Client: The target is a DUF7674 family protein from Listeria, or possibly one domain of it.

Target sequence: MELHYETINLTVDEIFPEINKYTKSSEQKKLSAELGDSPYFYFPALWMLLNLTLTEKDFNNTLRDRIFTFMEEMAISEDKRVVELVTVEMLEPIFGLDFETYQEVTKKFLLSHVKRFIKSKKSFLKSQIIYYDLINQLF

Starting nanobody, numbered sequentially along the chain: QVQLQESGGGLVQAGGSLRLSCKASGIIFFIKYMTWYRQAPGKERELVALIFRNGTAKTVDSVKGRFTISRDNVQNTVYLEMNNLKPEDTAVYYCNAFISFEFRNYWGQGTQVTVSS

Predicted starting complex, target first:
């Protein structure tokens, strides 16, 4: 799929109608109305939807897999703004998951490019005191 | 968890200036953007300005040209510079930080700004 920054909010709305069913993004909608649209206002809702698929037992494995596939599609985009968007809004938050969920995600659900990114970022974040503090706070 | 400490509020004459500060601490690496809101008595809380982690700033039209949001990455502090203040700017100003992996907003306790005519 060819993804472009200027239209990615429309693509997400089309591919993931579940966002409107399962998430309440009223604060993000208010931000868009007051400040103009930005993918950075929409993608927290997609992250919330992913988190529901990971933390609610048997919630929707098909939806989970679709979101990880979309993250892989974004990560390989030729549009560097799309790569930055997925990095900030979807990939970095993986390090904020509780340890059990983080292990499950990294072992089972990441596709090749996202997996490579997470491995490289984990090494960088281990050199940062924030990563160790976050892990301890979550366990 | 993130802690926000606001400061810089007070009483000023119309046409005057104030600079609000919001210092963030805790797991601040995951803050996606920080936002100033305000709430006047009997009114709903309203957005004022937002700044992304990369420094891109946005302000609502009602304060555009008078208010500027900025950040200091060394001190982990976000500022709201308010110029040409008007009585209608009187409100409690709240700092907010959004952390997407928790899908959670963190709020400061607010700082009072009072603009007398």

Consultant: All structures and binding effects here are computed predictions, not experimental measurements.

Client: What does F52R do? The binder's Phe52, in CDR2, rests against the target's Tyr40 and Phe41.

Consultant: It is predicted to impair binding severely. No reliable pose emerges, so the contacts of Arg52 are unknown. A charged, flexible side chain is probably a poor substitute for a ring against this aromatic patch.

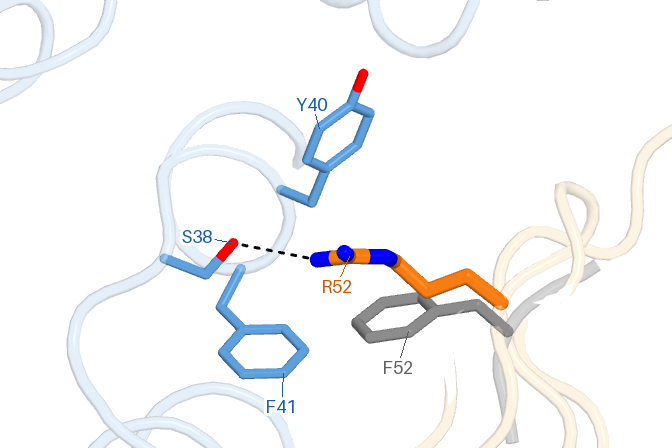
F52R near the target's Ser38, Tyr40 and Phe41, with the old side chain gray, the new one orange and target residues blue. Throughout, dashed lines are the polar contacts of just the one model drawn; some don't hold up in repeat predictions, and the text doesn't count them.

Client: What about R53Q? Arg53, also in CDR2, forms a salt bridge with the target's Glu92.

Consultant: Predicted affinity is about the same, so the baseline, our best design so far, stays. Gln53 only grazes the target's Val88 and Glu92, while the binder's Phe30 gains contact with Gly96. The salt bridge seems dispensable in this setting.

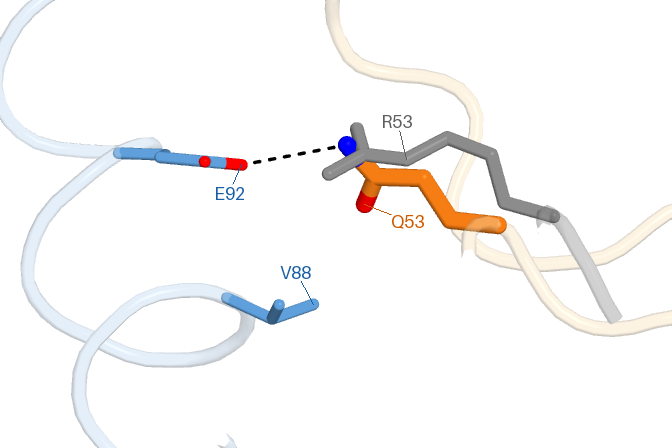
R53Q beside the target's Val88 and Glu92.

Client: In CDR3, Phe103 lies against the target's Pro44 and Met48. How does F103W fare?

Consultant: It comes out far ahead in the prediction and becomes the baseline. Trp103 keeps those partners and adds Ala45, so the larger ring plausibly covers this nonpolar helix surface more fully. Other contacts rearrange too: the binder's Phe30 gains the target's Pro93 and Gly96, Phe101 leaves Pro93, and Lys32 switches its salt bridge from Glu92 to Glu89.

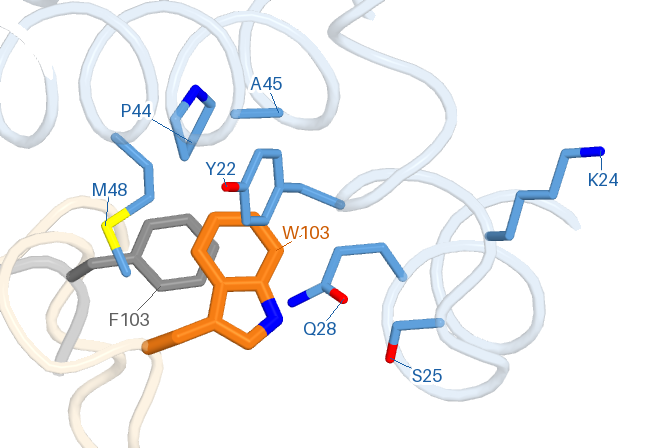
F103W with target residues including Tyr22, Pro44, Ala45 and Met48.

Client: And K32F? Lys32 in CDR1 touches the target's Pro44 and holds Glu89 through both a salt bridge and a backbone hydrogen bond.

Consultant: Predicted affinity decreases sharply. Phe32 finds no stable partner and the pose shifts, with the binder's Phe30 leaving Pro93 and Gly96 for the target's Leu125. Lysine's charged tip likely anchors the loop, which a phenyl ring cannot do in the same way.

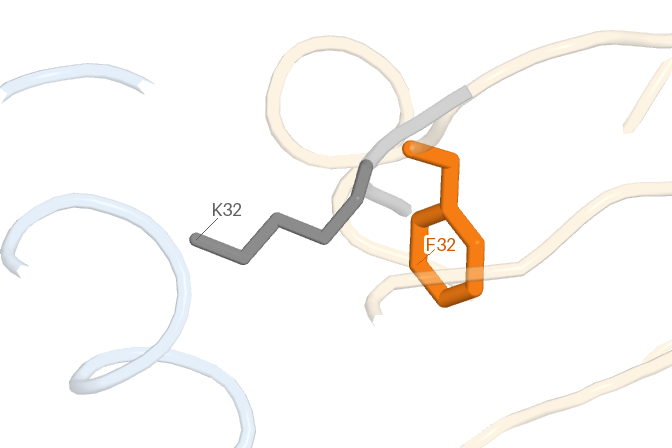
K32F, with the old binder superimposed on the new pose.

Client: What happens with W103G, which removes the ring lying on the target's Pro44, Ala45 and Met48?

Consultant: That variant is inferior by the score. Gly103 makes no lasting contact, the pose moves, and the binder's Leu50 loses the target's Leu31. The ring apparently helps seat the whole nanobody, although glycine's flexibility could also contribute.

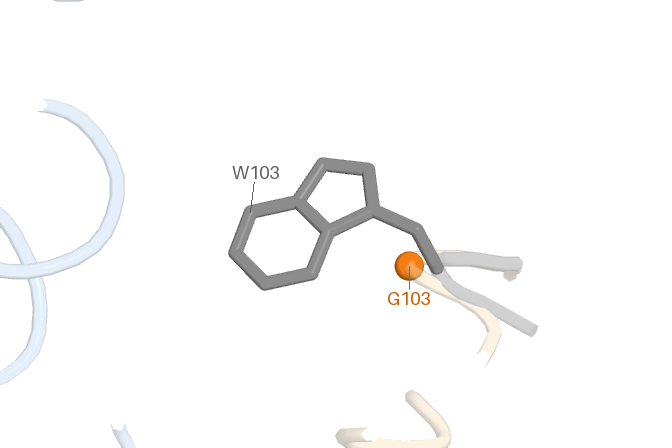
W103G, with the old binder overlaid on the new pose.

Client: Arg53 now touches the target's Val88 as well as pairing with Glu92. What does R53F do?

Consultant: It is predicted to impair binding. Phe53 contacts Tyr40, Glu84 and Val88 but has no salt bridge, and the binder's Phe52 and Asn54 lose the target's Ser38 and Tyr40, respectively. Since glutamine is tolerated in the starting design, I suspect the rigid ring disturbing its neighbors matters more than the lost charge.

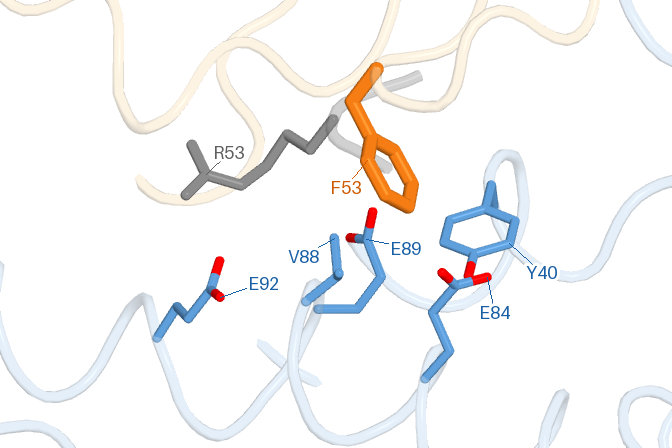
R53F among the target's Tyr40, Glu84, Val88, Glu89 and Glu92.

Client: Lys58 in CDR2 leans on the target's Leu35 and hydrogen bonds to its backbone. How does K58H compare?

Consultant: It comes out behind in the prediction. His58 still touches Leu35, but the hydrogen bond is gone, perhaps because histidine lacks lysine's reach. A new contact between the binder's Phe98 and the target's Gln28 does not compensate.

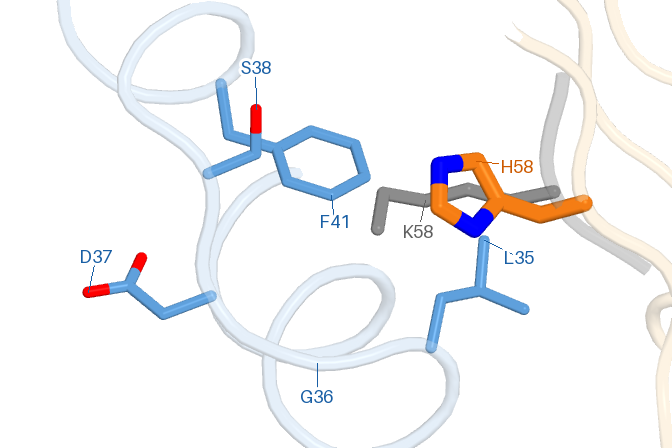
K58H near the target's Leu35, Gly36, Asp37, Ser38 and Phe41.

Client: What about W103N, putting a small amide where tryptophan meets the target's Pro44, Ala45 and Met48?

Consultant: Predicted affinity decreases. Asn103 has no consistent contact, and the binder's Phe98 comes off Pro44. Together with the glycine result, this suggests that the site needs a broad hydrophobic side chain.

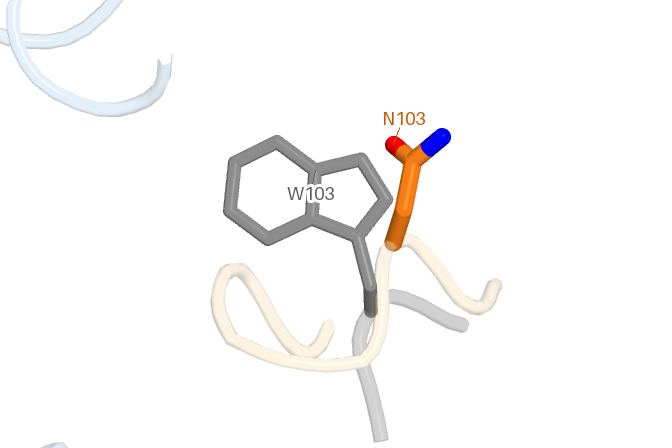
W103N, with the old binder superimposed on the new pose.

Client: Tyr33 in CDR1 hydrogen bonds to the target's Gln28 and rests on Leu31. What is the effect of Y33S?

Consultant: The score is essentially level, and the baseline keeps tyrosine. Ser33 makes no stable contact, and the binder's Phe30 and Leu50 lose Pro93 and Leu31, respectively. The contacts do not explain why these losses cost so little.

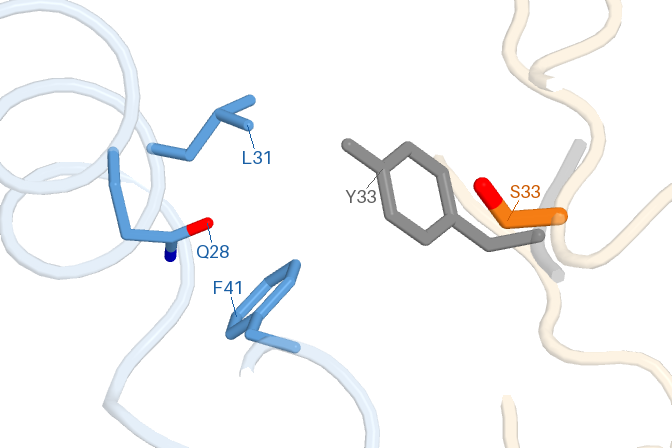
Y33S with the target's Gln28, Leu31 and Phe41.

Client: And S100E? Ser100, in CDR3, sits against the target's Pro44.

Consultant: This mutation is predicted to impair binding. Glu100 touches Pro44 and Trp47, but brings its negative charge close to the target's Glu89. Repulsion probably outweighs the added contact.

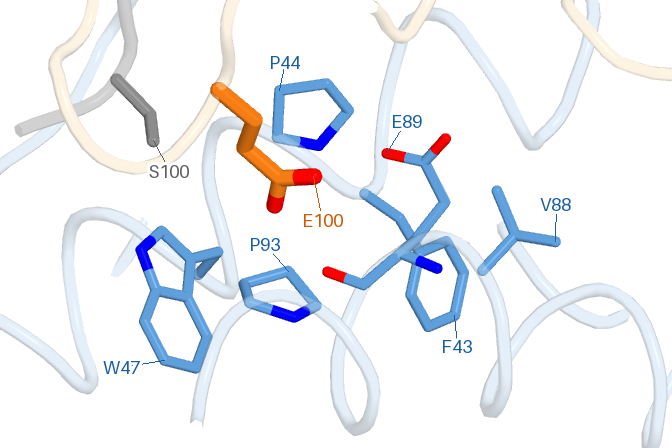
S100E with target residues including Pro44, Trp47 and Glu89.

Client: Leu50 in CDR2 nestles among the target's Leu31, Leu35 and Phe41. How does L50H do?

Consultant: It is far inferior by the score. His50 touches the same residues, but burying a polar ring among hydrophobic side chains is likely costly. Elsewhere, the binder's Lys32 loses its salt bridge to Glu89, and Arg53 leaves Val88.

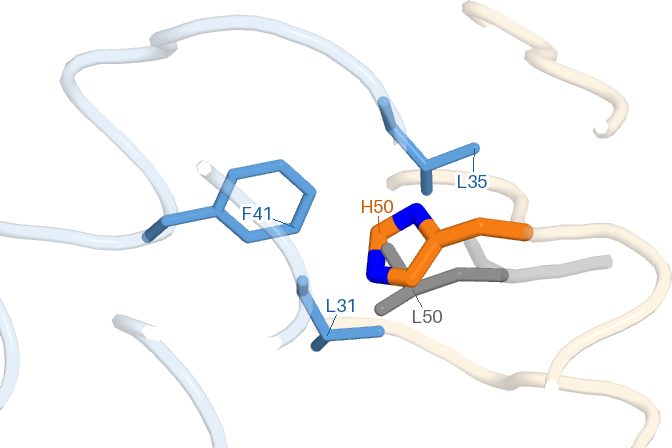
L50H against the target's Leu31, Leu35 and Phe41.

Client: What about F101N? In the baseline, Phe101 of CDR3 lies against the target's Asn51.

Consultant: It is predicted to improve binding, and it joins Trp103 in the baseline. Asn101 hydrogen bonds to the target's Trp47 and Asn51 while also resting against Trp47. The amide seems to satisfy polar groups that a phenyl ring can only cover.

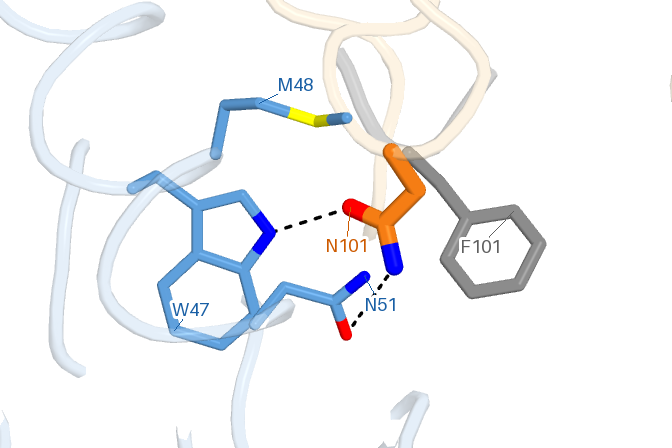
F101N beside the target's Trp47, Met48 and Asn51.

Client: Arg53 still contacts the target's Val88 and Glu92. What happens with R53H?

Consultant: The variant falls behind in the prediction. His53 keeps Val88 but not the salt bridge. The binder's Asn54 also loses its packing against Glu84, and Asn101 its hydrogen bond to Asn51. As with phenylalanine, a ring appears to fit less well here than a flexible polar chain.

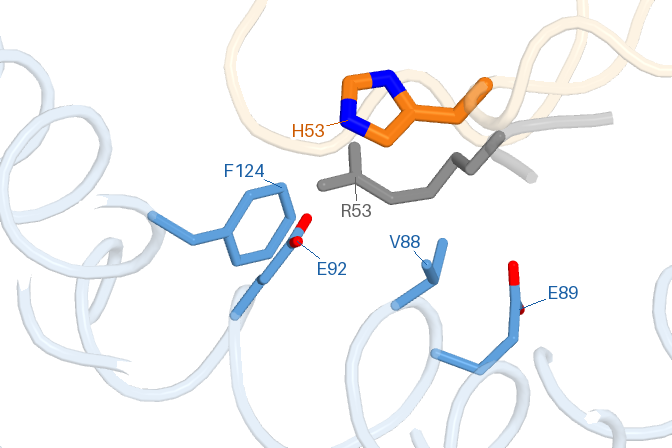
R53H near the target's Val88, Glu89, Glu92 and Phe124.

Client: How about L50Y, where leucine meets the target's Leu31, Leu35 and Phe41?

Consultant: Predicted affinity decreases by a large margin. Tyr50 retains Leu35 and Phe41 but loses Leu31, while the binder's Tyr33 picks up Phe41. Both histidine and tyrosine are flat and carry polar groups, so the patch probably prefers leucine's branched, wholly nonpolar shape.

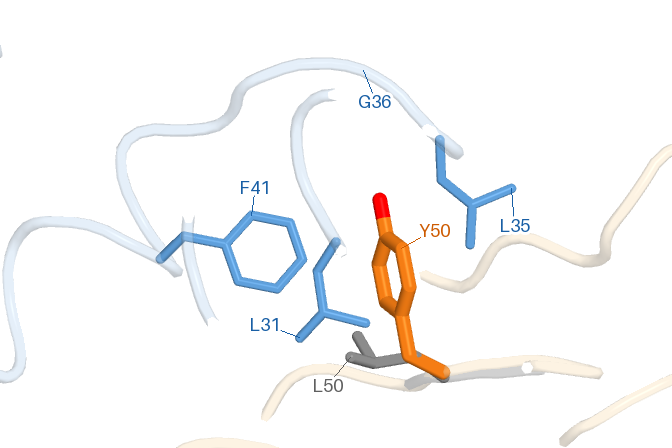
L50Y with the target's Leu31, Leu35, Gly36 and Phe41.

Client: Asn105 in CDR3 hydrogen bonds to the target's Glu27. What does N105D do?

Consultant: Predicted binding is practically unchanged, and asparagine stays. Asp105 has no persistent contact with the target. The hydrogen bond may be peripheral and contribute little, with room for the two acidic groups to keep apart.

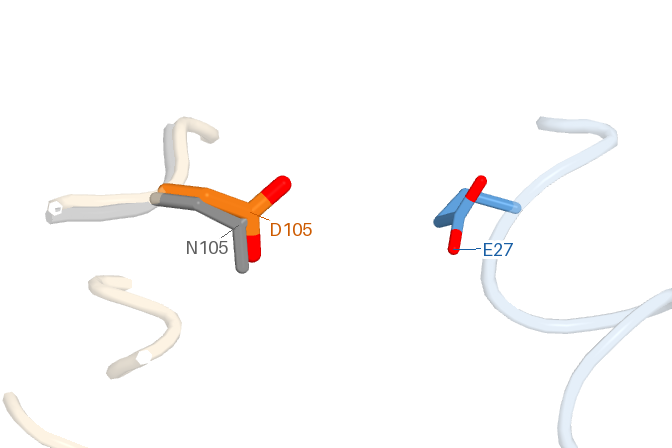
N105D and the target's Glu27.

Client: And N54Y? Asn54 in CDR2 hydrogen bonds to the target's Tyr40 and Glu84, and fits against them and Val88.

Consultant: It is inferior by the score. Tyr54 touches the same residues without the hydrogen bonds. The binder's Arg53 also loses Val88, and Asn101 its bond to Asn51. The compact amide likely offers a polar fit that extra bulk cannot replace.

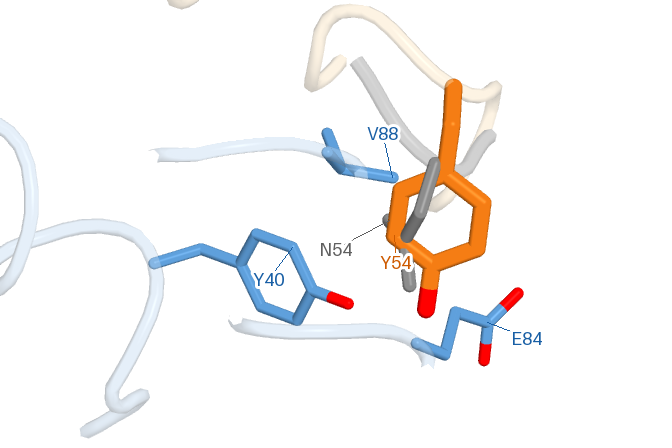
N54Y among the target's Tyr40, Glu84 and Val88.

Client: Which design is best overall?

Consultant: The one carrying F101N+F103W. It comes out far ahead of the start in the prediction, and its interface is modelled with confidence.

Final sequence: QVQLQESGGGLVQAGGSLRLSCKASGIIFFIKYMTWYRQAPGKERELVALIFRNGTAKTVDSVKGRFTISRDNVQNTVYLEMNNLKPEDTAVYYCNAFISNEWRNYWGQGTQVTVSS

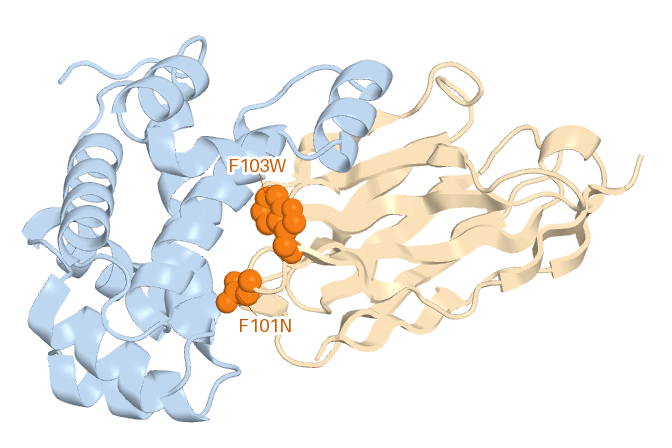
The final complex, with the target pale blue, the binder pale orange and the side chains that differ from the start as orange spheres.

Client: So what does this target want from a binder?

Consultant: The predictions favor well-fitted hydrophobic side chains at key binder positions. Position 103 wants a broad ring, with tryptophan the best of those tried, finally covering the target's Tyr22, Pro44, Ala45 and Met48. Leu50 suits the patch of Leu31, Leu35 and Phe41, and Phe52 suits Tyr40 and Phe41. The binder's Phe29 and Phe30 also pack around the target's Gly96, but no variant tests them.

Around these, the predictions favor polar groups with the right reach: the binder's Lys32 for the target's Glu89, Asn54 for Tyr40 and Glu84, Asn101 for Trp47 and Asn51, and probably Lys58 beside Leu35. Binder position 53 prefers a flexible polar chain, while 33 and 105 tolerate the replacements tried.

They argue against small residues at binder position 103, polar rings at 50, arginine at 52, the rings tried at 32, 53, 54 and 58, and a negative charge at 100, close to the target's Glu89.